Substitutions in a minibinder against a Sphingomonas thioredoxin-like protein

The target is a thioredoxin-like domain-containing protein from an unclassified Sphingomonas.

Target sequence: MPDPFAGTLHRLDKGRVARSAVADDVRQVALYYGASWCGPCRAFVPELIAAYPRLRAMGTEVIFVSDDRSCAAALDYARASRMPWLLLPCDAHRRRALRALGGTALPGLVVVDRDGRQRATSWRADDDSAPRGTLRWLLDRPPGSGRPAAGAGT

Starting binder sequence: MEELEKEFPIDVEELKKVSPDFDAVKKFFKEFAKKNKNIDVEIDEDPDNPDWALFDMKKGKKILTIFAERLGPNSTSVEGVYISDKKSKKFKIN

Folding the sequences together gives this model.
Amino acid sequence: MPDPFAGTLHRLDKGRVARSAVADDVRQVALYYGASWCGPCRAFVPELIAAYPRLRAMGTEVIFVSDDRSCAAALDYARASRMPWLLLPCDAHRRRALRALGGTALPGLVVVDRDGRQRATSWRADDDSAPRGTLRWLLDRPPGSGRPAAGAGT
Amino acid sequence: MEELEKEFPIDVEELKKVSPDFDAVKKFFKEFAKKNKNIDVEIDEDPDNPDWALFDMKKGKKILTIFAERLGPNSTSVEGVYISDKKSKKFKIN
């Protein structure tokens, strides 16, 4: 899979949209699928926000992937929720690749490595998503280890 | 729209007139930034998607974000969101 995180990502900085990127120390990404119209998303987002400092310390970044058709609606939701993580911009071609990992039920949470390979998903079926289980799976994983990389021949 | 013109001195009628042409929309906001130096304007363009641009504008506590996307040779989507410490409003120019 091409690098699905190539190109510009956004982050909110005191309400303004700022350019950002997945940091070099990030080992995996949790893709949060949500939308401004989604009631259950409003209940889940505070739980994800509370977990975010631990996730980042463990080497996991979060990217919001919006199911809103309107860029304005997606941004308004991210601002109102005070999302602390990265936002996928409305760039259609990058969104299309990452949206293909999700189903139709919201909220959704998918864990991918830096190559975009799926490690976990909240979707048990297209219309049946359980993001709290995936969040628990993420939080139960050991933090990035200080173990030397294998590869004396590197 | 009248609230938008009141909070930011954007000539909405001129923007509507030029808005089918994506390059004209970009020019409109670049000229707006030069004319209104009391407004902090950031223009975000993606080299890998030349048909998309974002214009983020801040005046005090008021923030206006405009999204422009070329849909065809004479068709451009222009939408935005305004936010202040008291309210948020979404709108579409075309």

All structures and binding outcomes here are computed predictions, untested by experiment.

1. What happens when the binder's Asp44 to Gly, in strand 1, is combined with Ser88 to Thr, in strand 5? Prediction: binding is greatly reduced, so the starting design stays. Asp44 made a hydrogen bond to the target's His10 and a salt bridge to its Arg19, while Ser88 hydrogen-bonded to its Asp76. The mutant cannot be placed reliably, and the two effects cannot be separated.

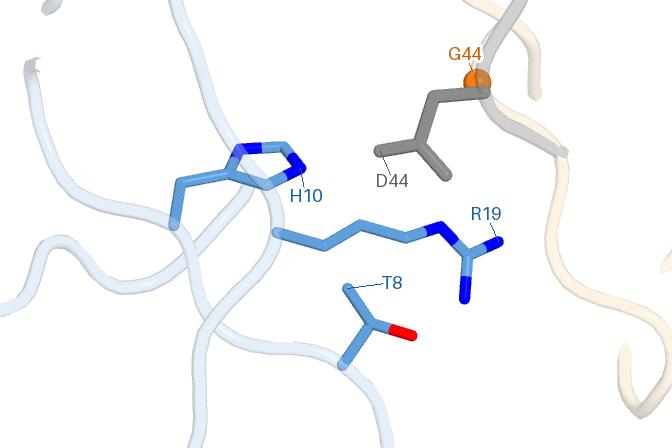
Asp44 to Gly overlaid on the earlier pose near the target's His10 and Arg19, with the old side chain gray, the new orange and target residues blue. Each close-up shows one of several predicted models, with close polar atoms joined by dashes; a bond that most other predictions lack is treated as absent in the text.

2. How does the binder fare with Asp44 to Asn alone? Prediction: affinity is lower, and Asp44 stays. The mutant's pose is uncertain. Asparagine keeps aspartate's shape, but probably gives up the salt bridge to the target's Arg19 without offering anything in return.

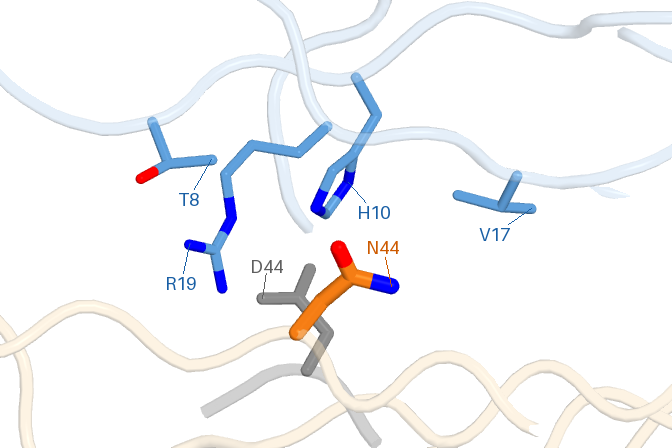
Asp44 to Asn, with the target's His10 and Arg19.

3. What does Lys90 to Gly do in the binder's strand 5? Prediction: it impairs binding and is dropped. Lys90 lay against the target's Ala72 and Ala73 and paired with its Asp76. Glycine supplies neither the carbon chain nor the charge, which may be why no reliable pose emerges.

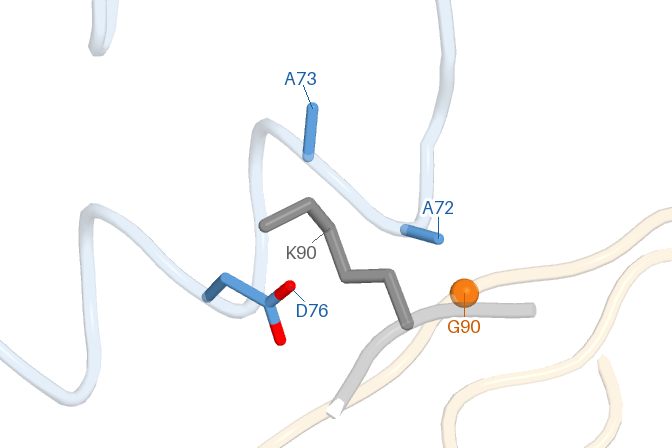
Lys90 to Gly, with the target's Ala72, Ala73 and Asp76.

4. What follows from Phe67 to Ile in the binder's strand 3? Prediction: binding is reduced, so Phe67 remains. The ring covered the target's Cys71, Ala72 and Leu75. Isoleucine gains the target's Cys90 but loses Leu75, and the binder's Glu79 parts from Cys71. A broad ring seems to fit this patch better.

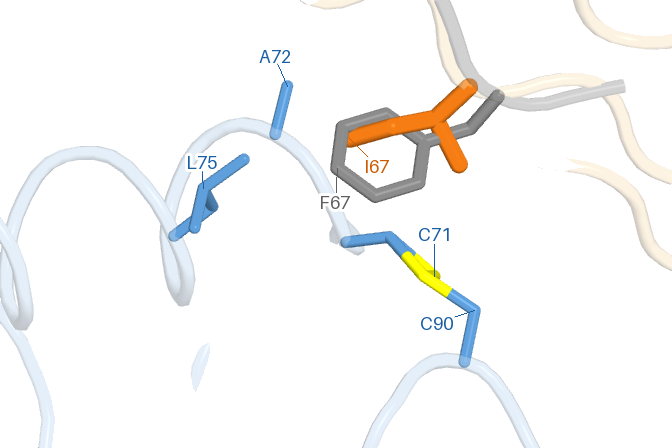
Phe67 to Ile, with the target's Cys71, Ala72, Leu75 and Cys90.

5. How does Glu79 to Ile, in the binder's strand 4, compare? Prediction: affinity is far lower, and the mutant, whose placement is uncertain, is discarded. Glu79 hydrogen-bonded to the target's Ser70 and Cys71 backbone. A carboxylate suits the exposed backbone amides at the start of a helix, which isoleucine cannot satisfy.

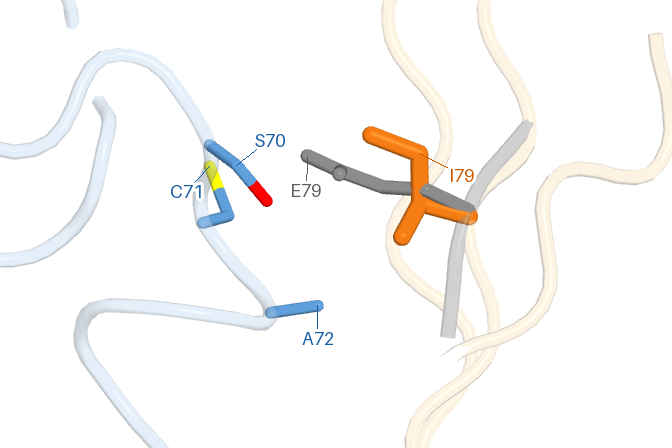
Glu79 to Ile overlaid on the earlier pose, with the target's Ser70, Cys71 and Ala72.

6. What is the effect of Thr65 to Tyr in the binder's strand 3? Prediction: binding is sharply diminished, and Thr65 stays. Threonine touched the target's Leu75 and hydrogen-bonded to its Arg79. The mutant has no dependable pose, perhaps because tyrosine is too large for this space.

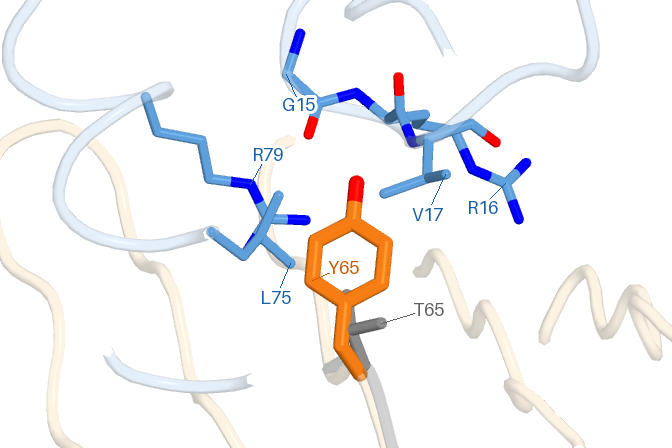
Thr65 to Tyr overlaid on the earlier pose, with the target's Leu75 and Arg79.

7. What about Glu42 to Gln with Asp44 to Tyr, both in the binder's strand 1? Prediction: binding is essentially unchanged, and neither is adopted. Position 42 only grazes the target's Arg16 either way. Tyr44 gives up the His10 hydrogen bond and Arg19 salt bridge, but rests against the target's Val17 and Arg19 and hydrogen-bonds to the Val17 backbone. The binder's Trp52 also reaches the target's Cys90. These contacts may offset the lost charge.

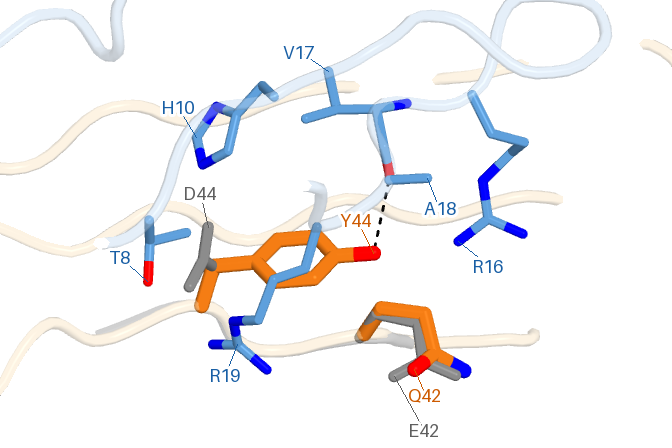
Glu42 to Gln and Asp44 to Tyr, with the target's Arg16, Val17 and Arg19.

8. What does Glu3 to Val do in the binder's first helix? Prediction: binding is improved, making this mutant the best design so far. Neither residue has lasting contact with the target, so the interface does not explain the gain.

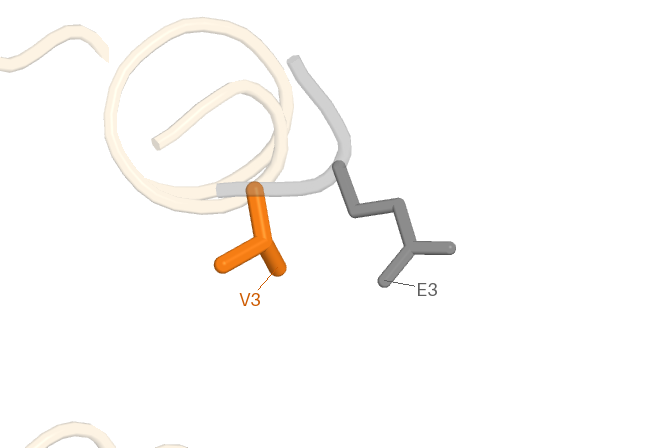
Glu3 to Val, with no target residue near enough to show.

9. With Val3 in place, how does Ile63 to Phe in the binder's strand 3 fare? Prediction: it severely impairs binding and is rejected. Ile63 nestled against the target's Gly15 and Arg16. The mutant cannot be positioned with confidence; a rigid ring may crowd this close approach.

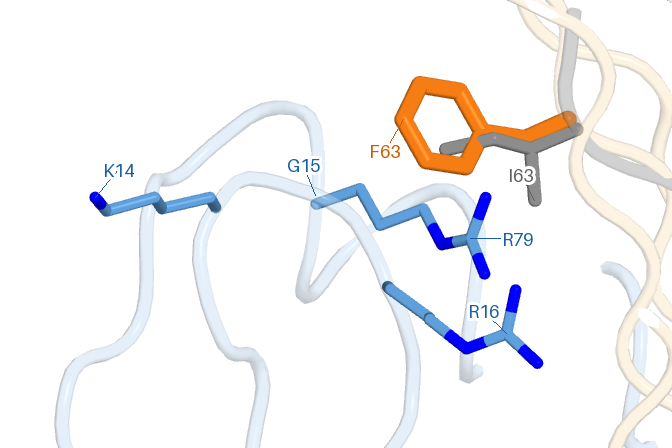
Ile63 to Phe, with the target's Gly15 and Arg16.

10. What comes of the binder's Pro9 to Asn, in a loop, with Tyr82 to Phe, in strand 4? Prediction: affinity is lower, and both are dropped. Neither position steadily touches the target, before or after. The binder's Lys90 packs less closely with the target's Asp76, suggesting an indirect effect that cannot be assigned to either substitution.

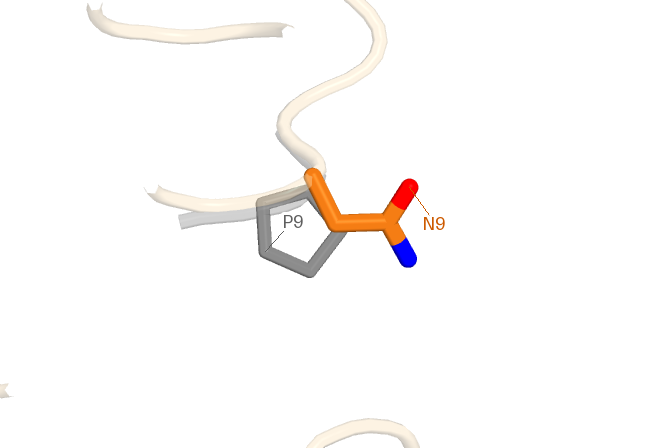
Pro9 to Asn, with no target residue within view.

11. What happens with Glu42 to Arg in the binder's strand 1 and Ile83 to Lys in strand 4? Prediction: binding is strongly boosted, and both join the best design so far. Arg42 now lies against the target's Arg16 despite their like charges, while Lys83 only brushes the target's Arg79, on which isoleucine rested. The binder's Asp56 gains a hydrogen bond to the target's Val17 backbone, and its Asp46 loses a salt bridge to the target's Arg94. Arginines can stack, which might help, but neither substitution can be credited alone.

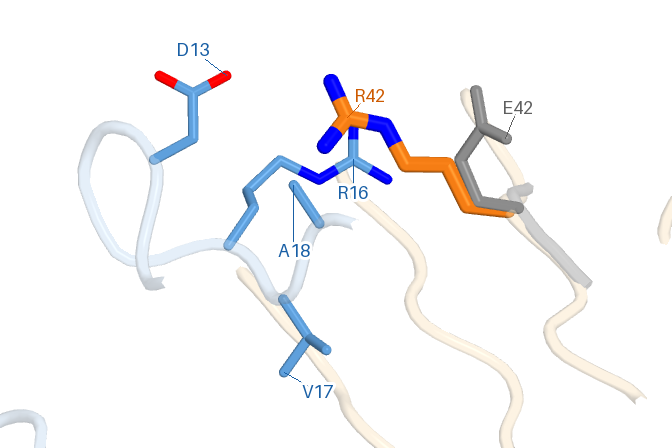
Glu42 to Arg, with the target's Asp13, Arg16 and Val17.

12. How does Val81 to Asn in the binder's strand 4 compare? Prediction: binding is greatly reduced, so Val81 stays. Valine sat against the target's Ala72, Leu75 and Asp76. Asparagine adds hydrogen bonds to the target's Ala72 backbone and Arg79 but loses Asp76, and the binder's Asp56 no longer pairs with Arg79. The new bonds apparently do not repay putting an amide on a largely nonpolar patch.

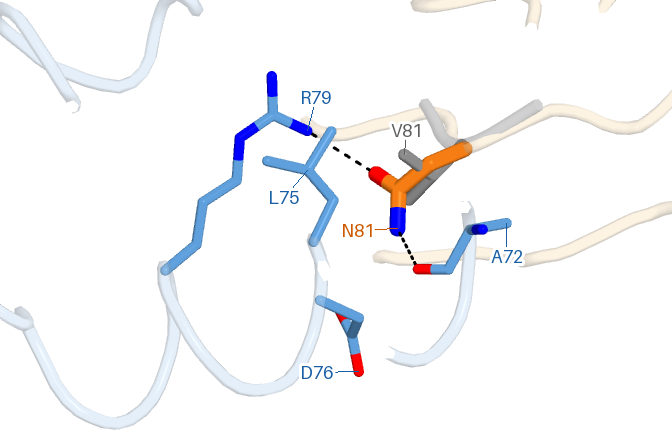
Val81 to Asn, with the target's Ala72, Leu75, Asp76 and Arg79.

13. What does Leu54 to Phe do in the binder's strand 2? Prediction: affinity is much lower, and Leu54 remains. Both residues contact the target's Val17, but the mutant loses the hydrogen bond from the binder's Asp56 to the Val17 backbone. The larger ring may push the strands apart.

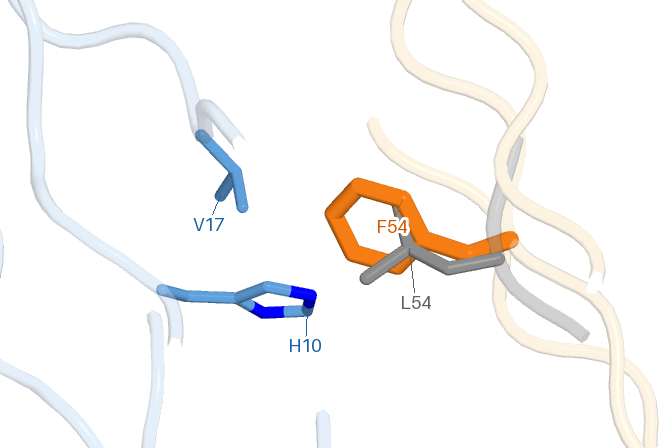
Leu54 to Phe, with the target's His10 and Val17.

14. What follows from Asn49 to Glu in the loop before the binder's strand 2? Prediction: binding is improved, and Glu49 is carried forward. Asn49 hydrogen-bonded to the target's Asp91. Glutamate forms a salt bridge with the target's Arg94, which seems to outweigh having Asp91's like charge nearby. The binder's Asp46 and Trp52 gain the target's Thr8, and Trp52 also meets Asp91, although the binder's Val81 slips off the target's Ala72.

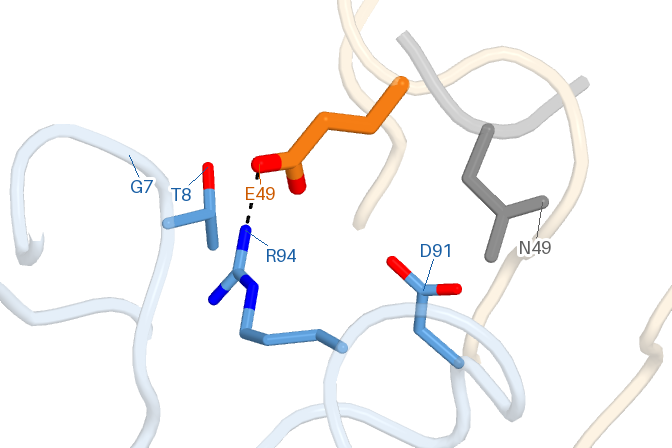
Asn49 to Glu, with the target's Thr8, Asp91 and Arg94.

15. What is the effect of Glu49 to Asp in the same loop? Prediction: binding is sharply diminished, so Glu49 stays. Aspartate sits against the target's Asp91 without bridging to its Arg94, and the binder's Glu69 loses a salt bridge to the target's Arg95. The shorter chain appears to keep the repulsion and forfeit the attraction.

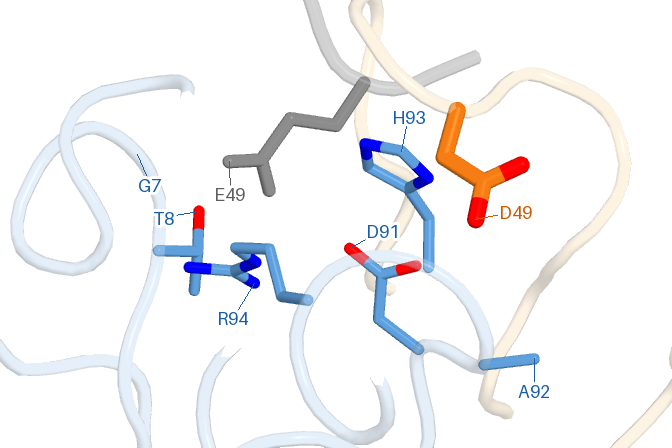
Glu49 to Asp, with the target's Asp91 and Arg94.

16. What about the binder's Asp46 to Gln, in that loop, with Lys83 to Glu, in strand 4? Prediction: affinity is far lower, and neither is kept. Gln46 touches the target's Thr8 and Arg19 but lacks aspartate's hydrogen bond to Thr8. Glu83 brings a like charge near the target's Asp76. The binder's Glu45 loses its backbone hydrogen bond to Arg19, and its Glu69 leaves the target's Asp91 and Ala92. Either substitution could be responsible.

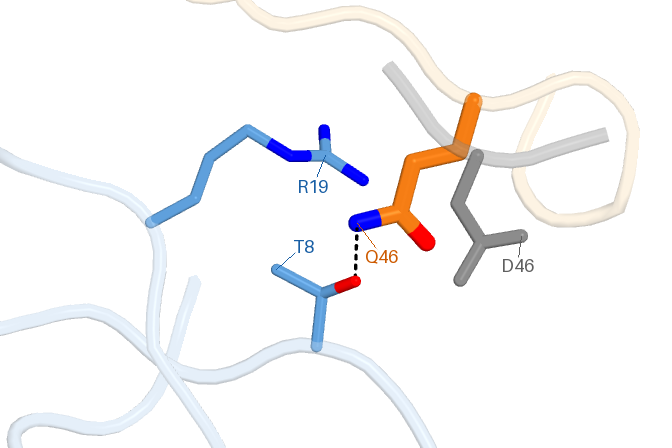
Asp46 to Gln, with the target's Thr8 and Arg19.

17. How does Met57 to Gln in the binder's strand 2 fare? Prediction: it greatly impairs binding and is discarded. The mutant's pose is unreliable, which methionine's marginal contact with the target's Arg16 does not explain. Met57 may instead support the binder's fold.

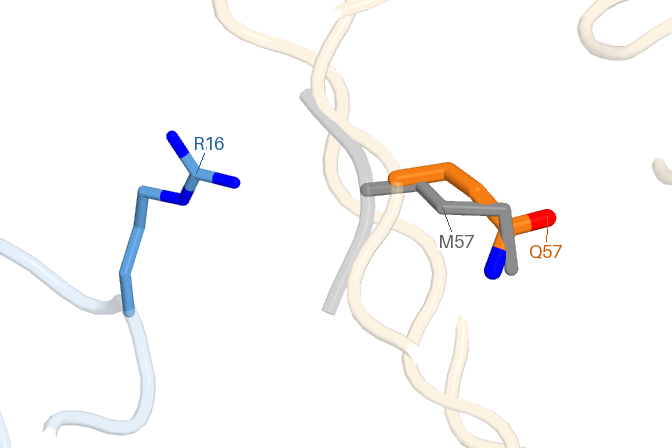
Met57 to Gln overlaid on the earlier pose, with the target's Arg16.

18. What happens with Asp40 to Gly in the binder's strand 1 and Thr65 to Asp in strand 3? Prediction: binding is greatly reduced, and both are dropped. Asp40 held the target's Arg16 by a backbone hydrogen bond and a salt bridge, and Thr65 met the target's Leu75 and Arg79. The mutant has no trustworthy pose. Removing the first charge or placing another beside Leu75 could each be costly.

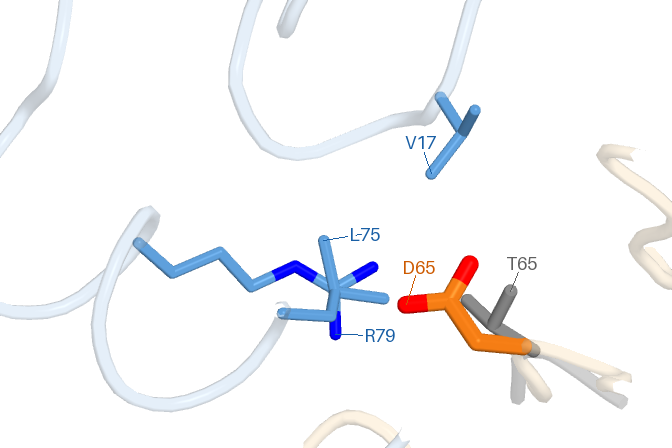
Thr65 to Asp overlaid on the earlier pose, with the target's Val17, Leu75 and Arg79.

The best design overall is mutant 14, carrying Glu3 to Val, Glu42 to Arg, Asn49 to Glu and Ile83 to Lys. Its interface is modelled with confidence, and its predicted affinity is far higher than the starting design's.

Final binder sequence: MEVLEKEFPIDVEELKKVSPDFDAVKKFFKEFAKKNKNIDVRIDEDPDEPDWALFDMKKGKKILTIFAERLGPNSTSVEGVYKSDKKSKKFKIN

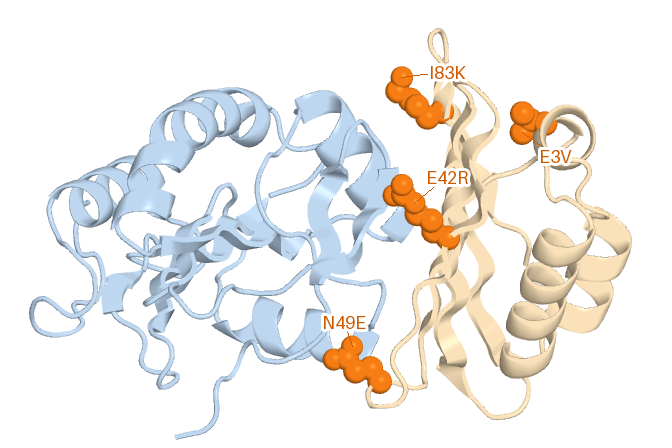
The final complex, with the target pale blue, the binder pale orange and the substituted side chains as orange spheres.

Along the target's Arg16 to Arg19 strand, the predictions favor a binder with backbone hydrogen bonds, acidic Asp40, Asp44 and Asp56, and aliphatic Leu54 and Ile63. Tyrosine is tolerated at 44, at least alongside Gln42. Nearby, the binder's Trp52 covers the target's Thr8, His10 and Pro89.

Against the target's Cys71 to Arg79 helix, they favor an aromatic Phe67, a small Thr65 and a nonpolar Val81, with Glu79 capping the helix and Ser88 and Lys90 engaging the target's Asp76. The target's Arg94 and Arg95 suit the long acidic side chains of the binder's Glu49 and Glu69. Arg42 and Lys83 are favored as a pair, and Val3 and Met57 for reasons the contacts leave open.

The predictions argue against rings at binder positions 54, 63 and 65, asparagine at 44 or 81, a shorter acid at 49, and removing the charged side chains at 79 or 90.